The surface this binder covers is mostly a stretch of beta strands, where hydrophobic side chains lie among polar and charged ones, with loops and a little helix alongside. It belongs to an archaeal DUF190 domain-containing protein, and the binder is a helical miniprotein of 69 residues.

The target sequence, which may be one domain of the protein: MNKIRTGALISFKVAGKNNHTKINRFCRDFYGYNDKSNKGKYIYKRDGFLNRYPHIKVQRGLIIIRIEDAEEIITLLEKYDAEIFMREIILLHADTEALNRSLNEKHTKKHMLNELE

The starting binder: SEEERRQWEALFAVLRSLLQALRQGELSEEDQPIVAGIMEQALQEADPENRPEVQRLLDEFREVRRRLS

Backbone model:
């Protein structure tokens, strides 16, 4: 049951203090957003890049992911010129369970999406 | 909500782990201000229920940092 004992703690801040459009675009692309249609009658959740990976969103700009996913996430963050702090941490039992649940969901979606790509 | 409760549990576990890393000499001088910033952001965003513990952790982090400098 507890197959994940360590994780990657990643803290990031997108460089662009004078470019609010860049920061907002990053947040929408990375975290996702709610898309309103038909004059706000419908709200659609648009998944972000982070939704492709099992993760725990600890706070804005601070996440826990699997170690094996860290390189891909860091590479994306570097494309947005993010300031990045990363540390391996020992996961609490509850965090391990949360990542395992997200992993099961991502395996199903990844399998289907790989067939479409 | 249950999701907010889990997020705060995860945050506290992270903050406690980072404080312990400082105590054990495992945080570089370069990383210490970054970690302080993580705690300061948590304090800024904390509701009244969670704010006292975040403040306690930040105060302890600052005190340990001061003794190391």
């Amino acid at each position: 049951m507890n197959k994940i004992r360590t994780g990657a703690l990643i803290s990031f801040k997108v460089a662009g203090k004078n470019n609010h459009t860049k920061i907002n675009r990053f947040c929408r692309d990375f975290y996702g957003y709610n898309d309103k249609s038909n004059k706000g009658k419908y709200i659609y959740k648009r998944d972000g890049f982070l939704n492709r990976y099992p993760h725990i969103k600890v706070q804005r700009g601070l996440i826990i992911i699997r170690i094996e996913d860290a390189e891909e996430i860091i590479t994306l963050l570097e494309k947005y010129d993010a300031e990045i702090f990363m540390r391996e941490i020992i996961l609490l039992h509850a965090d391990t369970e949360a990542l395992n649940r997200s992993l099961n969901e991502k395996h199903t979606k990844k399998h289907m999406l790989n067939e479409l790509e | 909500s249950e999701e907010e409760r889990r997020q705060w549990e995860a945050l506290f576990a992270v903050l406690r782990s980072l404080l312990q890393a400082l105590r054990q000499g495992e945080l570089s001088e370069e990383d210490q201000p970054i970690v302080a910033g993580i705690m300061e952001q948590a304090l800024q965003e904390a509701d009244p229920e969670n704010r006292p513990e975040v403040q306690r952790l930040l105060d302890e982090f600052r005190e340990v940092r001061r003794r190391l400098s």

From the binder's first helix, L11, A13, V14 and L18 cover the target's L9, V58 and L92. In the following loop, binder E26 forms a salt bridge with target R87. The second helix lies against the target's F85 and L62 and makes hydrogen bonds with its Q59 and R60.

Every structure and change in binding described here comes from computer prediction, with nothing measured in a lab. Each round makes a replacement in the template, meaning the best design so far.

## Round 1: Q41->M

Q41, on the binder's second helix, rests against target Q59 and hydrogen bonds to the backbone of target R60. With Q41->M introduced, predicted affinity falls sharply, and the starting design remains the template.

The variant cannot be placed reliably on the target. Methionine has about the reach of glutamine but lacks its amide, so the loss of that hydrogen bond is a likely cause.

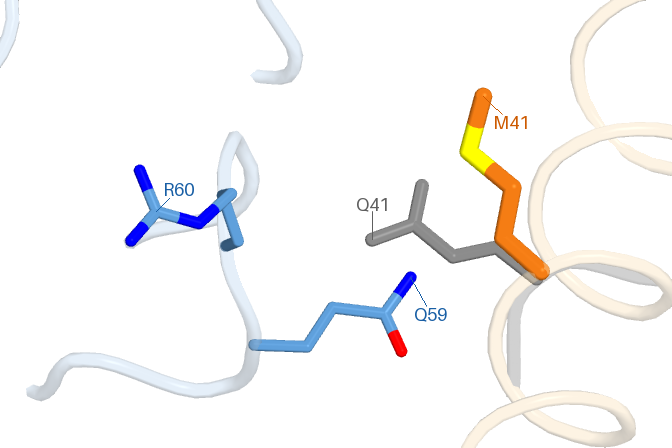
Q41->M laid onto the earlier pose beside target Q59 and R60, with the old side chain gray, the new one orange and target residues blue. Dashes in these pictures mark polar contacts in a single prediction; the text goes by what most predictions agree on, which may be fewer bonds.

## Round 2: V14->I

V14, on the binder's first helix, sits against the target's L9 and V58. The binder with V14->I is predicted to underperform the template by a wide margin, so valine stays.

No dependable binding pose emerges. Isoleucine keeps valine's branched, hydrophobic character and adds a single carbon, which suggests there is very little spare room here.

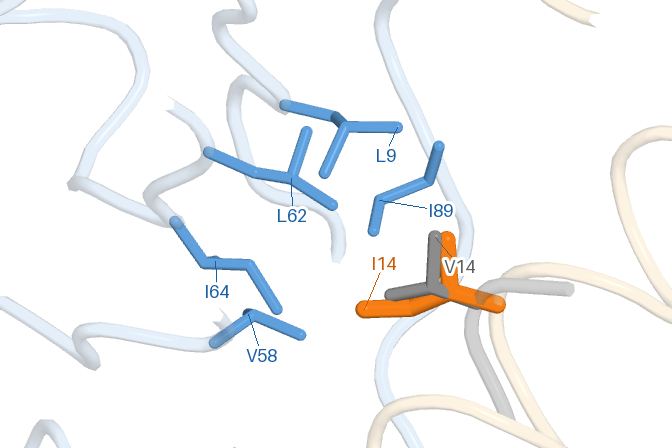
V14->I among target residues L9, V58, L62, I64 and I89.

## Round 3: E45->D

E45, on the binder's second helix, only grazes target Q59. Scoring E45->D suggests much better binding to the target, and this variant becomes the template.

D45 makes no consistent contact with the target, although binder L18, on the other helix, now reaches target F85. Aspartate keeps the negative charge on a shorter side chain and may let the helices settle a little differently, but the contacts do not clearly explain so large a gain.

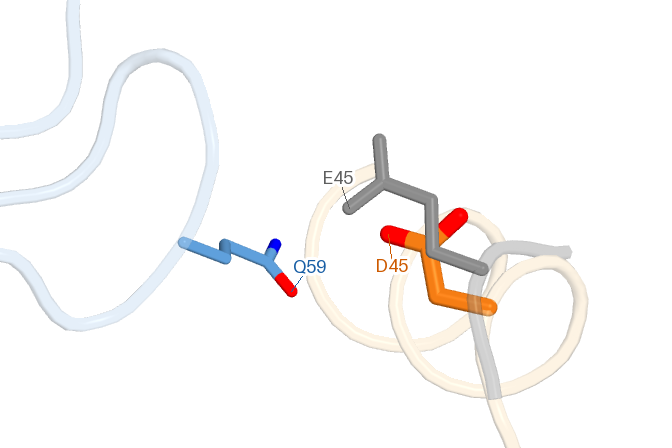
E45->D shown with target Q59.

## Round 4: A42->D

Binder A42 lies about a helical turn from D45 and just brushes target Q59. With A42->D introduced, modelled affinity drops steeply, and the template keeps its alanine.

The prediction does not settle on a trustworthy complex. A carboxylate is costly to shield from water, and this one may also repel D45, though the extra size alone could be the trouble.

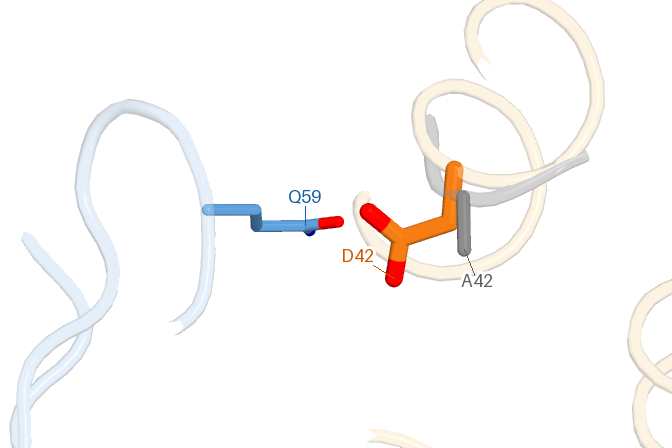
A42->D laid onto the earlier pose, next to target Q59.

## Round 5: V14->M

In the current template, binder V14 leans on target L9. The binder with V14->M falls far short of the template in predicted binding and is set aside.

Its position on the target is uncertain. Methionine is unbranched and flexible, yet it fails as isoleucine does. Both are larger than valine, which strengthens the case for a size limit.

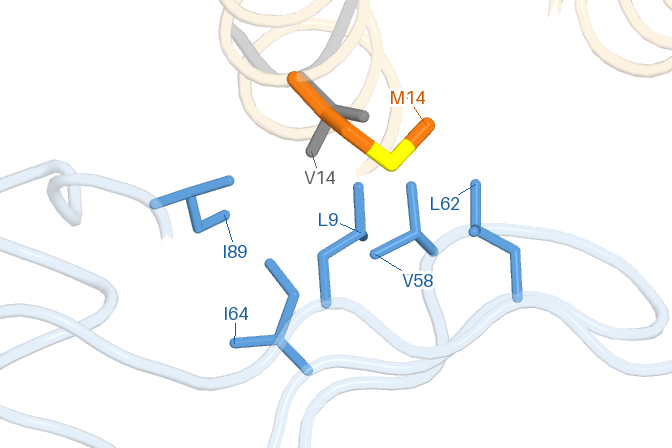
V14->M laid onto the earlier pose, with target L9, V58, L62, I64 and I89.

## Round 6: I38->T

I38, on the binder's second helix, nestles against target L62 and F85, while its backbone hydrogen bonds to target Q59. Scoring I38->T suggests much poorer binding, and isoleucine is retained.

There is no reliable pose to inspect. Threonine could in principle make the same backbone bond, so the likelier problem is a smaller, more polar side chain facing hydrophobic partners.

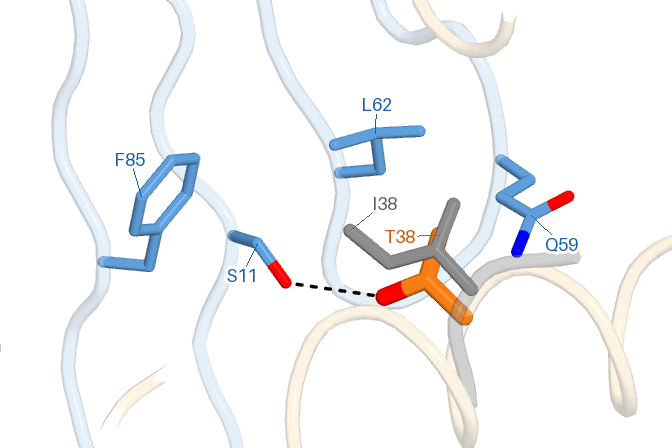
I38->T with target S11, Q59, L62 and F85.

## Round 7: A21->P

A21, late in the binder's first helix, makes only glancing contact with target R87. With A21->P introduced, computed affinity falls a long way, leaving the template unchanged.

P21 does press against R87, but binder E26 loses its salt bridge to that arginine, and binder Q7 loses a hydrogen bond to the backbone of target V58. Proline lacks the backbone NH that a helix relies on, so a distorted helix could account for losses this far apart.

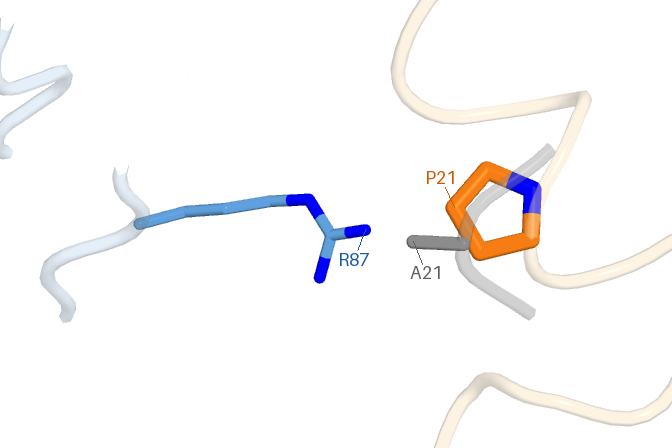
A21->P beside target R87.

## Round 8: I34->L

I34, on the binder's second helix, lies against target F85. The binder with I34->L plainly underperforms the template in the prediction, though less severely than the earlier losers, and it is not kept.

L34 still meets F85 and also touches target E83, so the contacts offer no obvious explanation. Leucine branches farther from the backbone and may fit the ring less well. Touching more of the target need not make a better interface.

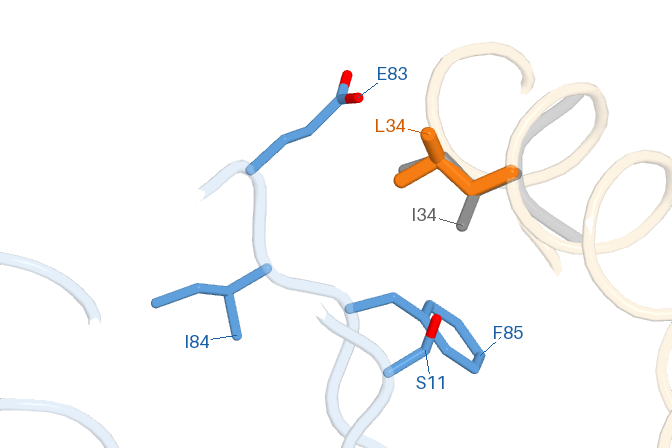
I34->L with target S11, E83, I84 and F85.

## Round 9: D31->Y

D31, early in the binder's second helix, also rests on target F85. Scoring D31->Y suggests far weaker binding, so aspartate stays.

The binder adopts a different pose, with Y31 against the target's I56, K57 and V58. An aromatic ring might seem a natural partner for F85, but the move suggests that tyrosine does not fit where aspartate sits.

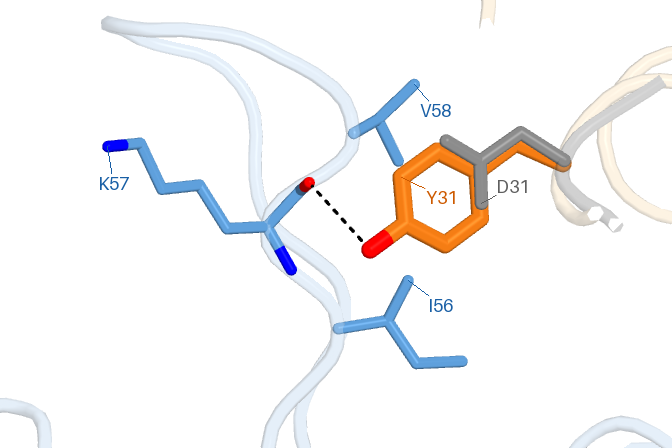
D31->Y with target I56, K57 and V58, the old binder laid onto the new pose.

## Round 10: L11->F

L11, on the binder's first helix, covers target V58. With L11->F introduced, the expected affinity for the target falls heavily, and the replacement is dropped.

No convincing arrangement of the pair appears. Phenylalanine is hydrophobic too, so shape is the probable issue: its broad, rigid ring may not tuck against V58 as leucine does.

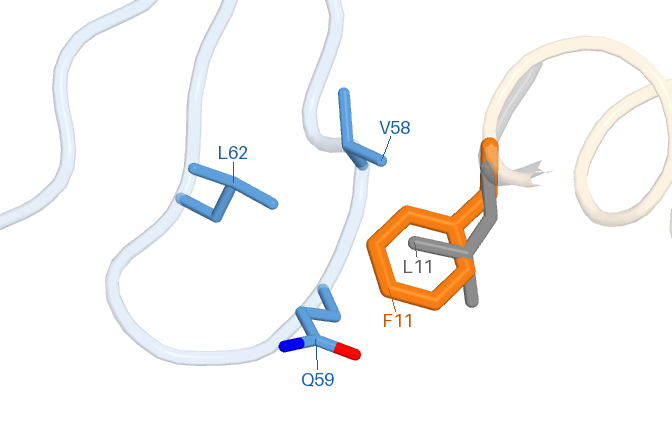
L11->F laid onto the earlier pose, near target V58, Q59 and L62.

## Round 11: A42->M

Binder A42 offers only a methyl group, in faint contact with target Q59. The binder with A42->M is predicted to trail the template badly, so alanine remains.

The binding pose is again unresolved. Methionine is uncharged and comfortable in helices, so charge alone cannot explain the results at this position. Added bulk, which it shares with aspartate, is the simpler reading.

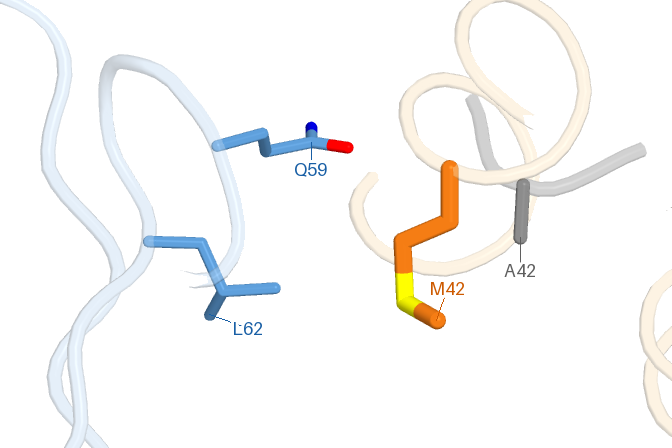
A42->M beside target Q59 and L62.

## Round 12: V35->M

V35 is another residue of the binder's second helix that sits on target F85. Scoring V35->M suggests a large loss of binding, and the template stands.

The variant finds no well-defined place on the target. Binder L18, D31, I34 and I38 already gather around F85, and a longer side chain may crowd that group.

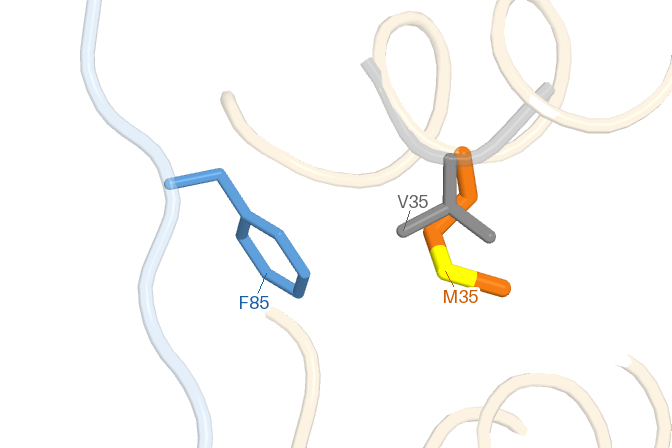
V35->M laid onto the earlier pose, with target F85.

## Round 13: S17->I

S17, on the binder's first helix, scarcely reaches target I89. With S17->I introduced, predicted affinity is much lower, and serine is kept.

The modelled complex is too uncertain to show new contacts. Pairing isoleucines looks attractive chemically, but a bulky branched residue may prop the helix away from the strands. A light contact does not necessarily mark a cavity to fill.

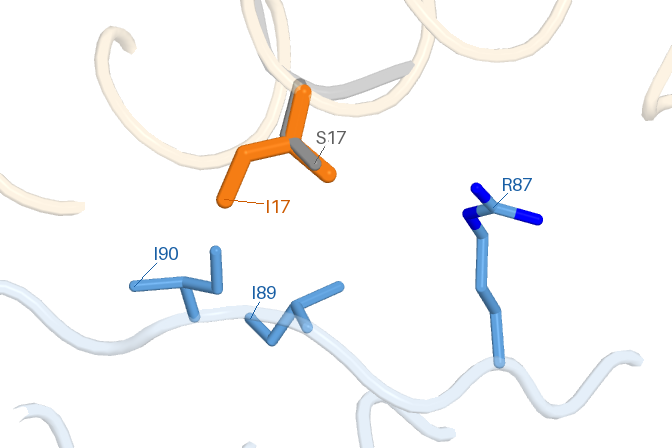
S17->I laid onto the earlier pose, near target R87, I89 and I90.

## Round 14: A42->Y

Binder A42, still just within reach of target Q59, is now exchanged for an aromatic residue. The binder with A42->Y falls well below the template in computed binding, a large loss, and is discarded.

Once more there is no credible pose. Acidic, flexible hydrophobic and aromatic replacements all fare poorly here, which points to a need for something as small as alanine.

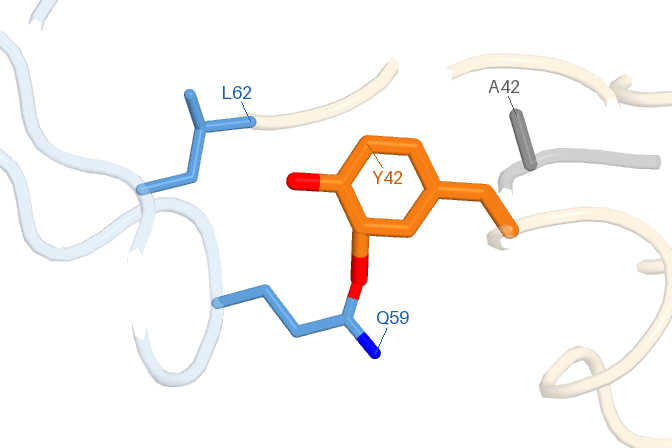
A42->Y shown with target Q59 and L62.

## Round 15: L27->W

L27, in the loop after the binder's first helix, lightly touches target F85 and R87. Scoring L27->W suggests far poorer binding, so leucine stays.

The binder's placement becomes doubtful. Tryptophan can stack with both phenylalanine and arginine, but it needs space and a suitable angle to do so. Here it may instead disturb the loop or the packing between the binder's helices.

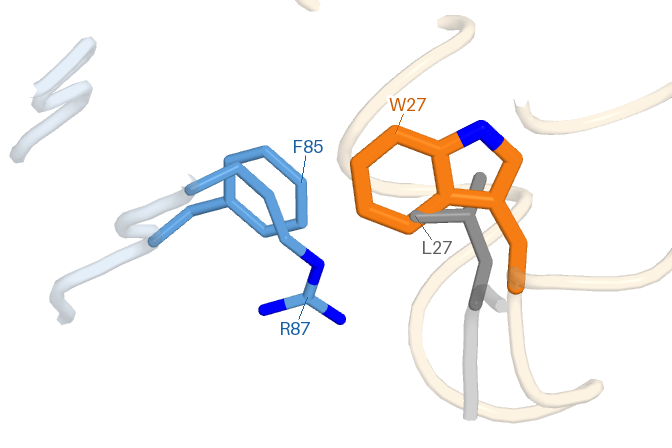
L27->W beside target F85 and R87.

## Round 16: E26->Y

E26, in the same binder loop, holds the salt bridge with target R87. With E26->Y introduced, predicted affinity holds about steady, and the template keeps its glutamate.

The salt bridge gives way to a backbone hydrogen bond between Y26 and R87. Either the new bond compensates or the charge pair contributes little, as is common for salt bridges exposed to water. This also suggests that proline in round 7 does more harm than breaking that bridge.

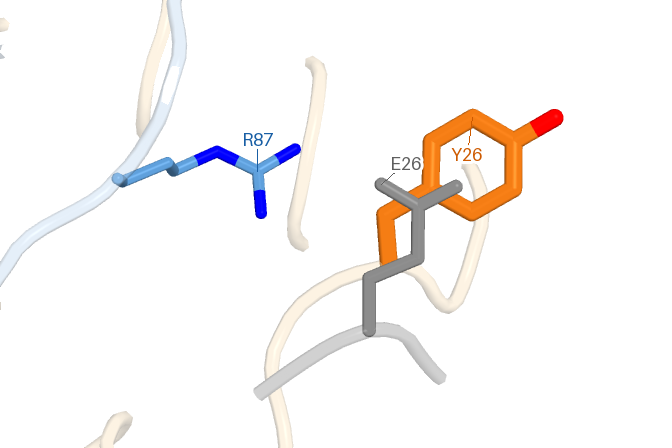
E26->Y next to target R87.

## Round 17: A10->T

A10, on the binder's first helix, sits at the edge of contact with target V58 and D95. The binder with A10->T is predicted to outbind the template, and it takes over that role.

T10 rests against D95, on a target helix, and hydrogen bonds to it. The gain probably comes from a hydroxyl that reaches a nearby acceptor while adding only modest bulk.

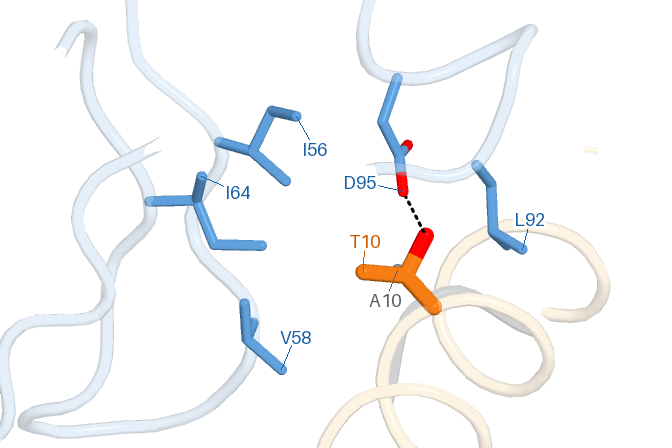
A10->T among target I56, V58, I64, L92 and D95.

## The design and what the target favors

The best design overall carries E45->D and A10->T. It is predicted to bind far better than the starting binder, and its interface is modelled with confidence.

Its sequence: SEEERRQWETLFAVLRSLLQALRQGELSEEDQPIVAGIMEQALQDADPENRPEVQRLLDEFREVRRRLS

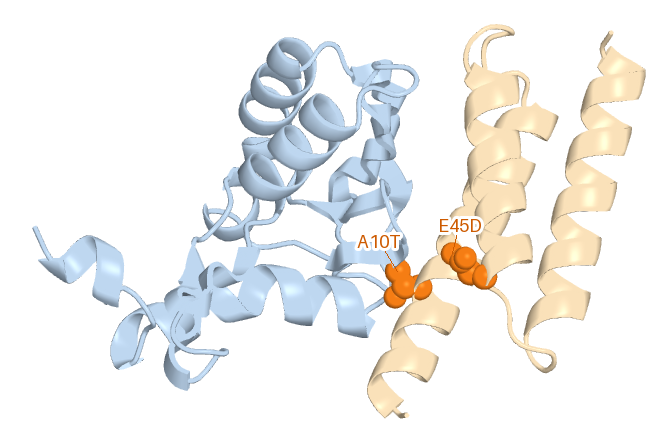
The whole final complex, with the target pale blue, the binder pale orange and the changed side chains, T10 and D45, as orange spheres.

The predictions favor a closely fitted hydrophobic center built from aliphatic side chains. On the binder's first helix, that means L11 against target V58, A13 against L92, a compact V14 against L9, and L18 spanning L9 and F85. Target F85 is the hub, also contacted by binder L27, D31, I34 and V35, while binder I38 covers target S11 and L62. Shape appears to matter as much as hydrophobicity, since even leucine in place of I34 lowers predicted binding.

Around that center, the predictions favor well-placed polar groups: an amide at binder position 41 for the backbone of target R60, and a small hydroxyl-bearing residue at position 10 for target D95. Aspartate is preferred to glutamate at binder position 45, for reasons that remain unclear. Position 26 is more forgiving, with glutamate and tyrosine about equally suited to target R87.

The changes to avoid, on this computed evidence, are extra bulk at binder positions 11, 14, 17, 27, 31, 35 and 42, a smaller polar residue at 38, loss of the amide at 41, and proline in the helix at 21. The modelled target rewards a binder that keeps its snug center intact and adds a hydrogen bond where a partner is already within reach.